Scientist: The target is a bacterial gamma carbonic anhydrase family protein: MILDNGELSPKIDATARIAPNAVVSGDVTIGPRVSVGFGAVIVAESGPVKIGGNTVIMENTVLRGVRSSPLTIADNVLVGPRAYLSGCRIGPEVFLATGASVFNGAEISKRCEVRINGTVHIRTRLPAGSTVPIGWVAVGDPAKILPPDRHDEIWDVQKDLDFPGFVFGVGRPENGQSIMPEVMPRYAASLRRRHAADTGKGKRRNGPIKE

The starting design is a 74-residue minibinder: GPMTPYDRALIRVRDLRRELIALFAEFRAETDIEDEDEAWDAFLEDPEVEALYDEFDDLHFDLMQTMPNYMGGR

Structure prediction before any mutation:
Amino acid sequence: MILDNGELSPKIDATARIAPNAVVSGDVTIGPRVSVGFGAVIVAESGPVKIGGNTVIMENTVLRGVRSSPLTIADNVLVGPRAYLSGCRIGPEVFLATGASVFNGAEISKRCEVRINGTVHIRTRLPAGSTVPIGWVAVGDPAKILPPDRHDEIWDVQKDLDFPGFVFGVGRPENGQSIMPEVMPRYAASLRRRHAADTGKGKRRNGPIKE
Amino acid sequence: GPMTPYDRALIRVRDLRRELIALFAEFRAETDIEDEDEAWDAFLEDPEVEALYDEFDDLHFDLMQTMPNYMGGR
Repeated sequence: MILDNGELSPKIDATARIAPNAVVSGDVTIGPRVSVGFGAVIVAESGPVKIGGNTVIMENTVLRGVRSSPLTIADNVLVGPRAYLSGCRIGPEVFLATGASVFNGAEISKRCEVRINGTVHIRTRLPAGSTVPIGWVAVGDPAKILPPDRHDEIWDVQKDLDFPGFVFGVGRPENGQSIMPEVMPRYAASLRRRHAADTGKGKRRNGPIKE
Repeated sequence: GPMTPYDRALIRVRDLRRELIALFAEFRAETDIEDEDEAWDAFLEDPEVEALYDEFDDLHFDLMQTMPNYMGGR
């Protein structure tokens, strides 16, 4: 299913093959000789998705473009089934295995492998020819590639990303407290407004911004 | 390390939030409107304020969509 997003339409090379039940929505560019598998979801919600030539997007993948971190995938890349790619840059000749995850602001240099269920975390820089082993986590710039049970080391790299503070203006929660009551009503309302805008009735207003 | 586009977005959304809070406080000090929601609606009628709010709201939504990819905690 090929969908516009407002006035932004997918641009798909005539040699590409898109499975009938795949979703391709918004400012998506798909290069020559690309195959997109069954149930794949490619959405340029607020920022573009660009896919180079000879690249294979396998079944039930999720590819998201975000304005703050567009998604780019170069030539000759394999994106394995159930892989999740959000707002990252994938260099040429990269192998992303089944269930691999690559998060916002990450950059995977040429000829890397992310093996089954491997994770490349937010803002990670993976140097050319690197391998993320099965179920391992790559974090940081330059990347540290760590077993998933190295919780403290992974956290030490990522803790300076104060997402609650930057995005919501809230401190880290104390025991028994959660940011979700502050976050979820706003996020859900934003989704409802954007659904209304898709039907041509949207107003882009929340209530007063709070500290 | 060098600032990524994602890093710049995090800083920008924080700065926009702070600016809008400060501008609204100034507006509240100058307006007779007591109800906060009514005052907010009037505040947004200024096209320059509305432009700042639209940039904030879009960027804030963008970043909220990345929340499932944030580690959360140790």

How does it sit?

Colleague: The structures and binding effects here are all predictions, not measurements. Binder L20, I21, W40, Y53 and F56 gather around target I209. The binder's first helix also lies against target F166, while its third pairs acidic residues with target arginines and covers target V167, F168 and Y187. Its tail reaches target W155.

Scientist: The opening round is D57P. Binder D57 forms salt bridges with target R193 and R194 and a hydrogen bond with N206. Is the mutation enhancing, neutral or detrimental?

Colleague: Strongly detrimental in the prediction, with no reliable bound arrangement. Proline removes the charge and probably disrupts the third helix.

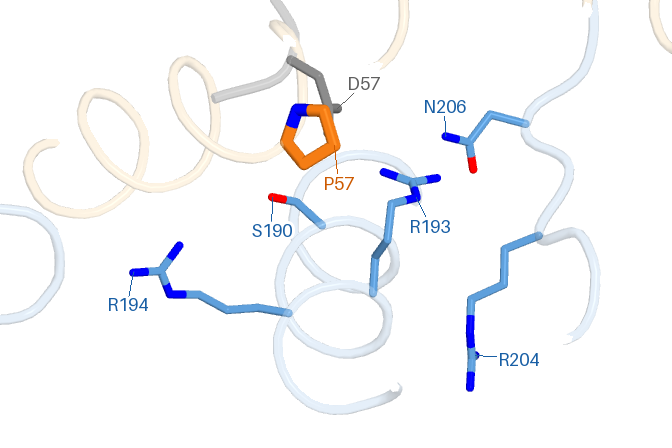
D57P near target R193, R194 and N206, with the old side chain gray, the new one orange and target residues blue. Each close-up shows one of several predicted models, with close polar atoms joined by dashes; some don't hold up in repeat predictions, and the text doesn't count them.

Scientist: Binder F56 rests on target I209, and tail residue Y70 on target F163 and P164. What does F56P/Y70V do to binding?

Colleague: It greatly weakens predicted binding, leaving the placement uncertain. Two aromatic rings go and proline enters a helix, so either mutation could be responsible.

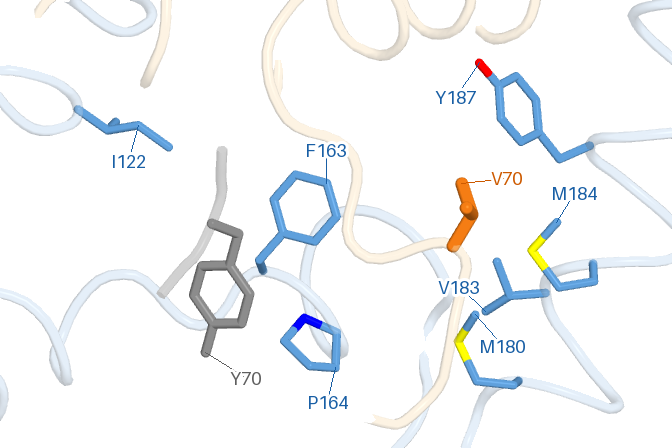
Y70V, overlaid on the earlier pose, near target F163 and P164.

Scientist: Binder N69 touches target Y84 and F103 and hydrogen-bonds to N104. After N69F, is binding more or less avid?

Colleague: Less avid, the prediction suggests. The ring adds contact with target S86 but cannot hydrogen-bond to N104, which may matter more.

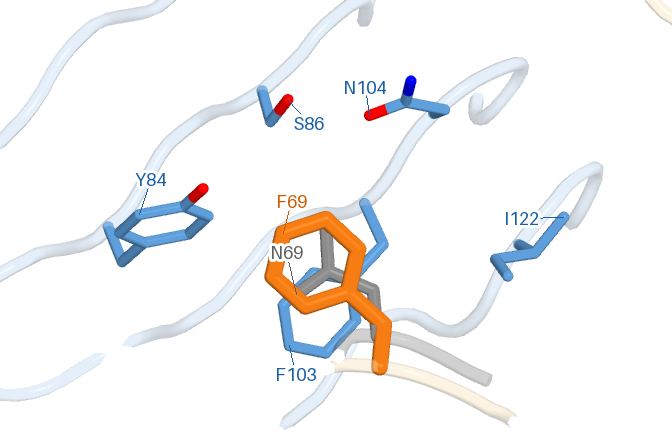
N69F among target Y84, S86, F103 and N104.

Scientist: Binder Y6 meets target S68, N104 and I122, while W40 lies along target N206 to I209, hydrogen-bonding to the backbone. Is Y6R/W40M worse or better than the current lead?

Colleague: It is predicted to be far worse, with no dependable pose. Losing either aromatic side chain could loosen its patch.

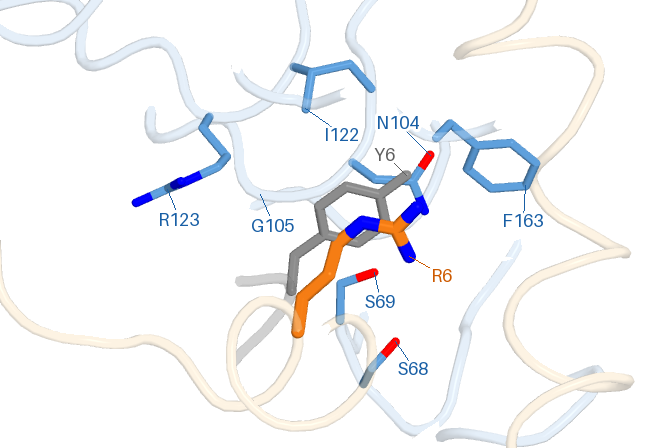
Y6R near target S68, N104 and I122.

Scientist: Binder D37 only grazes target P208, and F56 contacts target I209. How would you summarise D37S/F56D?

Colleague: Sharply reduced predicted binding, without a trustworthy pose. A charge beside the hydrophobic I209 is the likelier cause, though it isn't isolated.

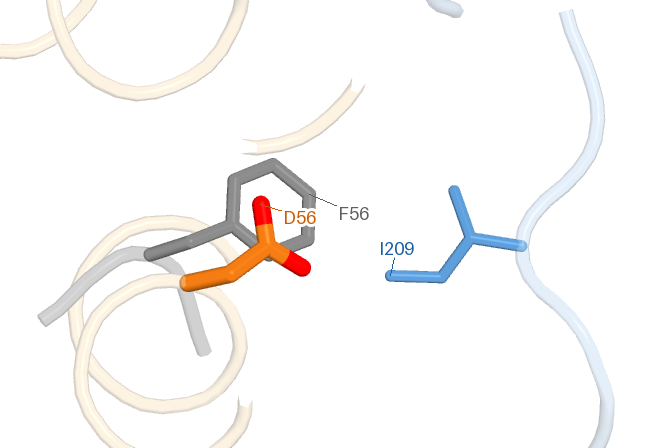
F56D beside target I209.

Scientist: Binder L10, in the first helix, leans on target F166. How would you classify L10W?

Colleague: Detrimental to modelled affinity. Tryptophan also reaches target F163 and V167, but binder R17 loses its hydrogen bond to target G165. The bulk may displace neighbours.

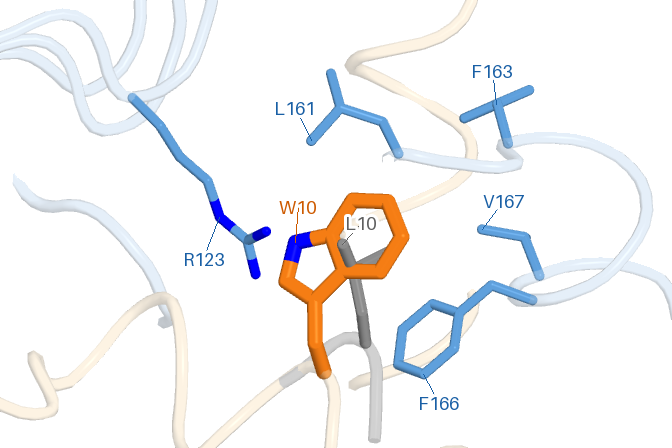
L10W near target F163, F166 and V167.

Scientist: Binder E36 touches target P208, and L63 touches target V167. What does E36R/L63Y do?

Colleague: It weakens computed binding greatly, and no convincing complex emerges. Either the reversed charge or crowding by tyrosine could explain that.

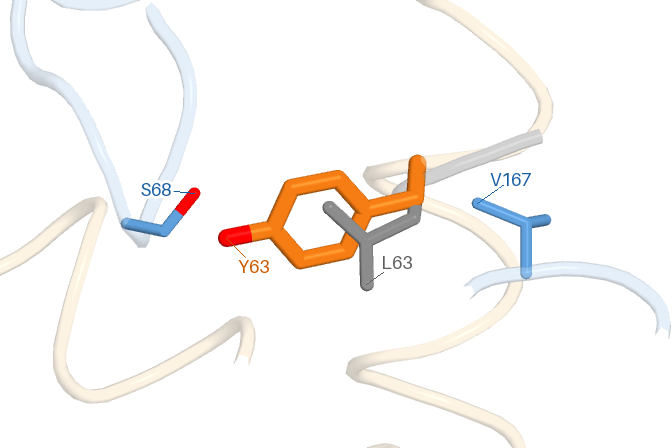
L63Y near target S68 and V167.

Scientist: E36Q/F56K changes the binder residues against target P208 and I209. Does it bind more or less avidly?

Colleague: Much less avidly, by prediction, and its position is unclear. Lysine probably suits the hydrophobic cluster poorly, though E36Q may contribute.

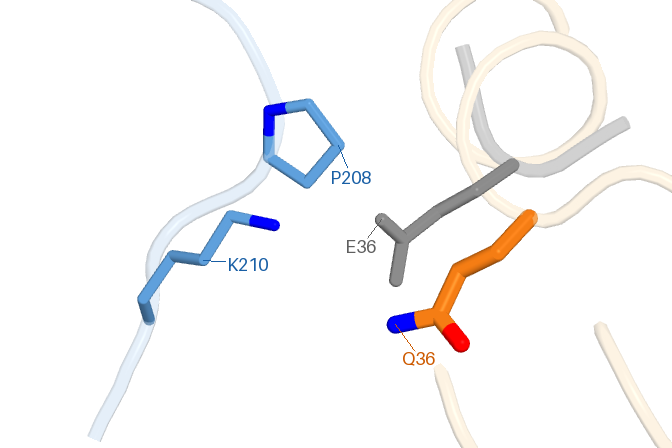
E36Q, overlaid on the earlier pose, near target P208 and K210.

Scientist: L10K/L63I replaces the leucines on target F166 and V167. Is it worse or better than the current lead?

Colleague: Far worse, as modelled, with no reliable placement. Lysine brings charge to a nonpolar patch, and isoleucine's branching may fit the helix poorly.

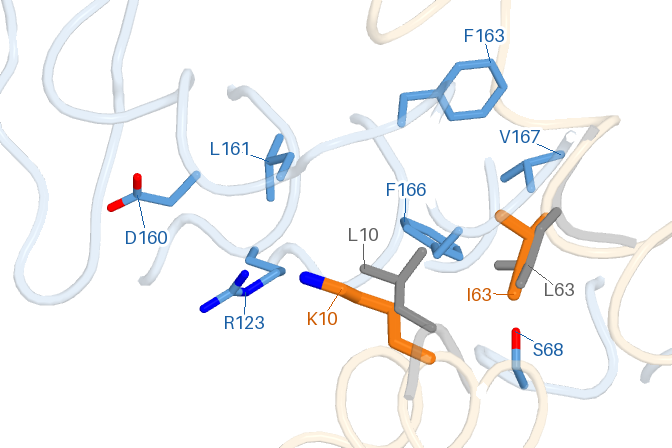
L10K/L63I near target F163, F166 and V167.

Scientist: F56L/N69M alters the ring on target I209 and the amide bonded to target N104. What is the consequence?

Colleague: Greatly reduced predicted binding and an uncertain pose. Leucine may underfill the space, and methionine lacks asparagine's hydrogen-bonding amide.

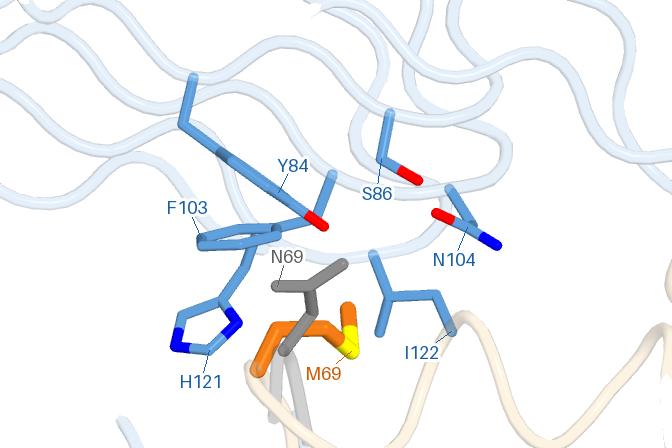
N69M near target Y84, F103 and N104.

Scientist: Binder I11 just brushes target F166, and D54 has no steady partner. Is I11S/D54E enhancing, neutral or detrimental?

Colleague: Strongly detrimental in the prediction, with no credible pose. The contacts don't explain it. The starting design remains the current lead.

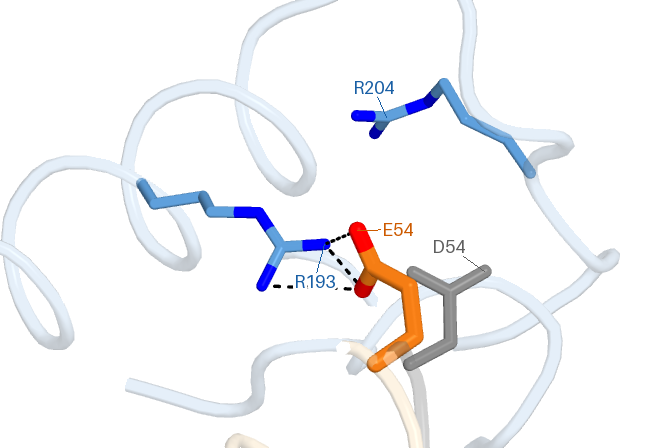
D54E near target R193 and R204.

Scientist: Binder G73, in the tail, hardly reaches target W155. What does G73L do?

Colleague: It strengthens predicted binding and becomes the current lead. Leucine settles on target I179, plausibly giving the tail a hydrophobic anchor. Binder E50 and D62 gain salt bridges to target R205 and R67 respectively, while binder R74 loses one to target D152.

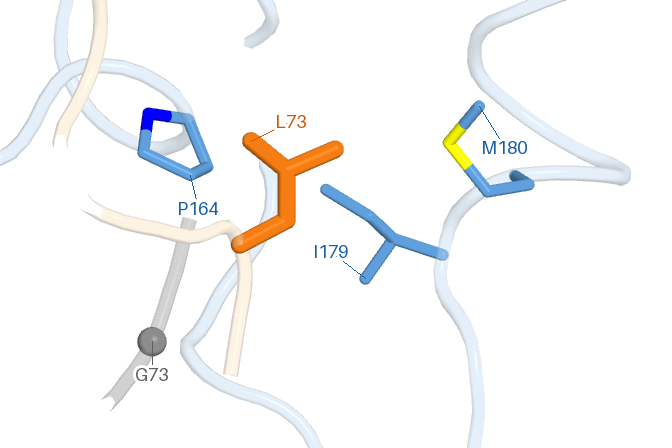
G73L near target I179 and M180, with the old binder overlaid on the new pose.

Scientist: In that lead, F56 meets target I209, and Y70 touches target L161, F163 and P164, hydrogen-bonding to the L161 backbone. Is F56I/Y70F more or less avid?

Colleague: Less avid, as computed. I56 still meets target I209, while F70 shifts toward target H121, I122 and Q158 without the hydrogen bond. Either the lost ring at 56 or the lost hydroxyl at 70 could matter.

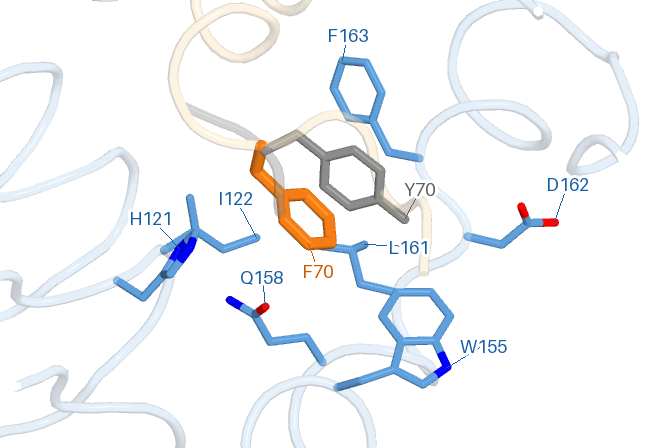
Y70F among target H121, I122, L161 and F163.

Scientist: Binder R14 lies on target F166. Binder R17 hydrogen-bonds to the backbone of target G165 and F166 and touches I209. Is R14Q/R17H worse or better than the current lead?

Colleague: Its predicted binding is far worse. Q14 keeps the F166 contact, but H17 bonds to the backbone of target K210 instead, touching I209 and E211. Histidine probably lacks arginine's reach, though both mutations may count.

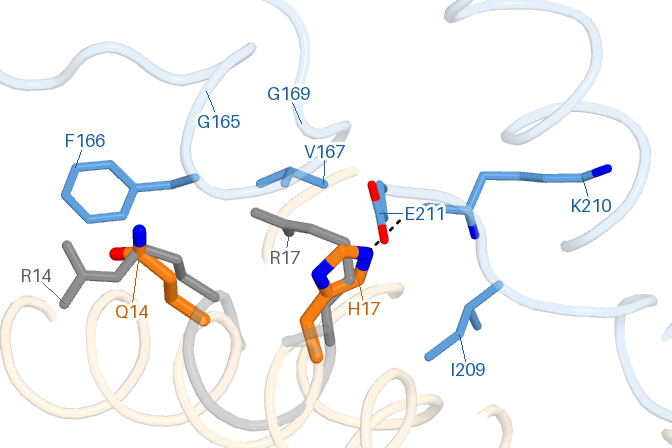
R14Q/R17H near target G165, F166, I209 and K210.

Scientist: Binder F61 sits against target S190, L191 and R194. How would you sum up F61D?

Colleague: Reduced binding is expected. Aspartate hydrogen-bonds to target S190 and pairs with R193, but binder D57 and D58 lose their salt bridges to target R194. Another acid may compete with them while giving up hydrophobic packing.

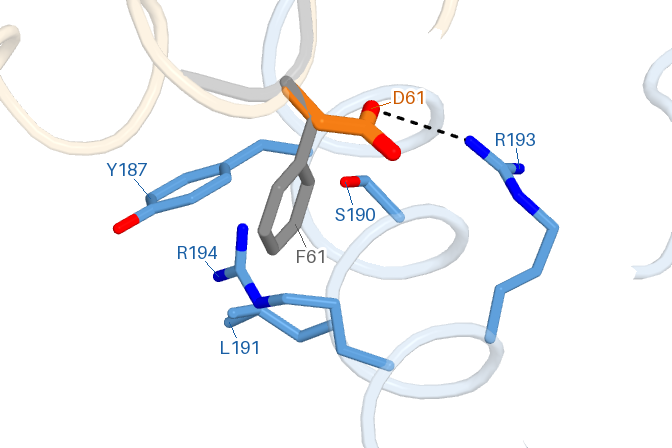
F61D near target S190, L191, R193 and R194.

Scientist: Binder H60 touches target V167 and bonds to its backbone, while M71 contacts target H121, I154, W155 and Q158. How would you classify H60Q/M71Y?

Colleague: Enhancing, by prediction, so both join G73L in the current lead. Q60 keeps the backbone bond. Y71 stays on target I154 and W155 and adds a hydrogen bond to the H151 backbone. That may secure the tail, although neither mutation is assessed alone.

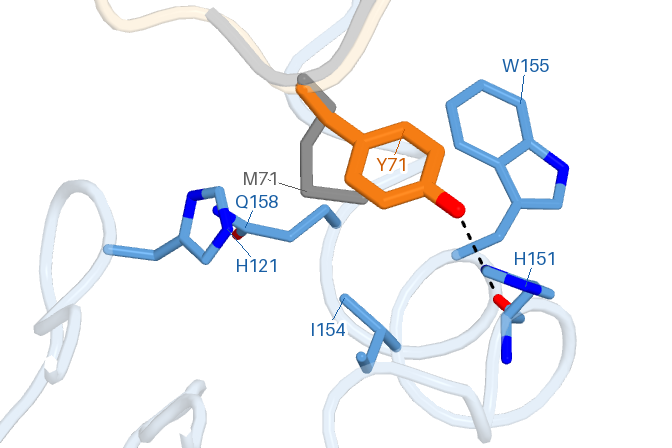
M71Y near target H151, I154 and W155.

Scientist: Binder P5 skims target S68, and D7 forms a salt bridge with target R123. What does P5E/D7E do?

Colleague: It strengthens modelled binding, and both mutations carry forward. E5 rests on target S68, and E7 keeps the salt bridge while also lying against R123, as binder T4 now does. Glutamate's longer reach may help, as may replacing proline.

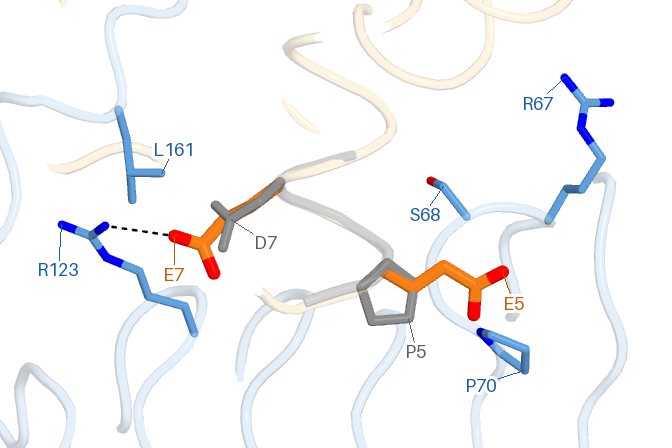
P5E/D7E near target S68 and R123.

Scientist: Binder E7 pairs with target R123, and Y71 engages target H151, I154 and W155. After E7D/Y71P, is binding more or less avid?

Colleague: Less avid in the prediction, so the current lead stands. D7 retains the salt bridge. P71 touches target W155, Q158 and L161 but loses the H151 bond, a plausible cause that this pair cannot isolate.

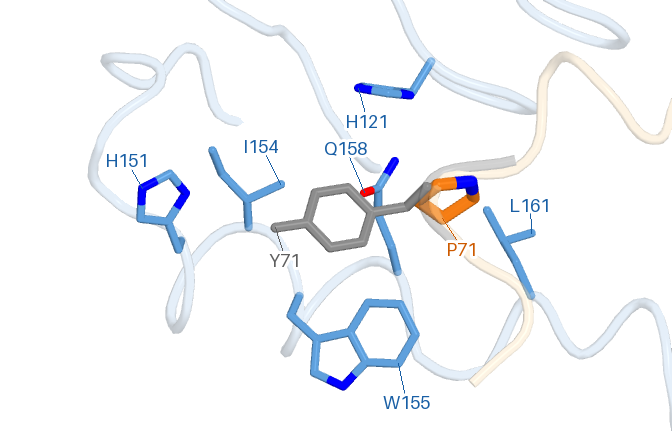
Y71P near target H151, W155, Q158 and L161.

Scientist: Which design is best overall?

Colleague: The one carrying P5E/D7E/H60Q/M71Y/G73L, which has a confidently modelled interface and is predicted to bind far better than the start: GPMTEYERALIRVRDLRRELIALFAEFRAETDIEDEDEAWDAFLEDPEVEALYDEFDDLQFDLMQTMPNYYGLR

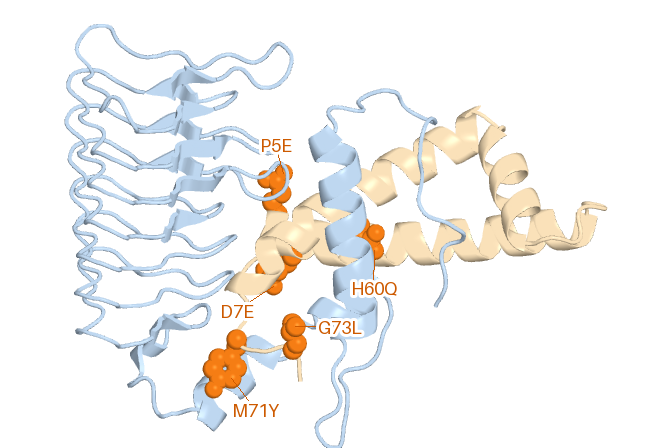
The final complex, with the target pale blue, the binder pale orange and side chains that differ from the start as orange spheres.

Scientist: What does this target want from a binder?

Colleague: The predictions favor a hydrophobic cluster around target I209, including binder W40, Y53 and F56. Every variant replacing F56 fares worse, though each carries a second mutation. They also favor leucine at binder position 10 against target F166, and phenylalanine at 61 against target L191.

Around those patches, they favor acids at binder positions 7, 57 and 58 facing target arginines, and hydrogen-bonding side chains at 17, 60 and 69. In the tail, they favor leucine at 73 against target I179 and, alongside Q60, a tyrosine at 71 that both packs and hydrogen-bonds.

They argue against proline within the third helix, charges replacing hydrophobic contacts, extra bulk at position 10, and trading the hydrogen bond of binder N69 for more nonpolar surface.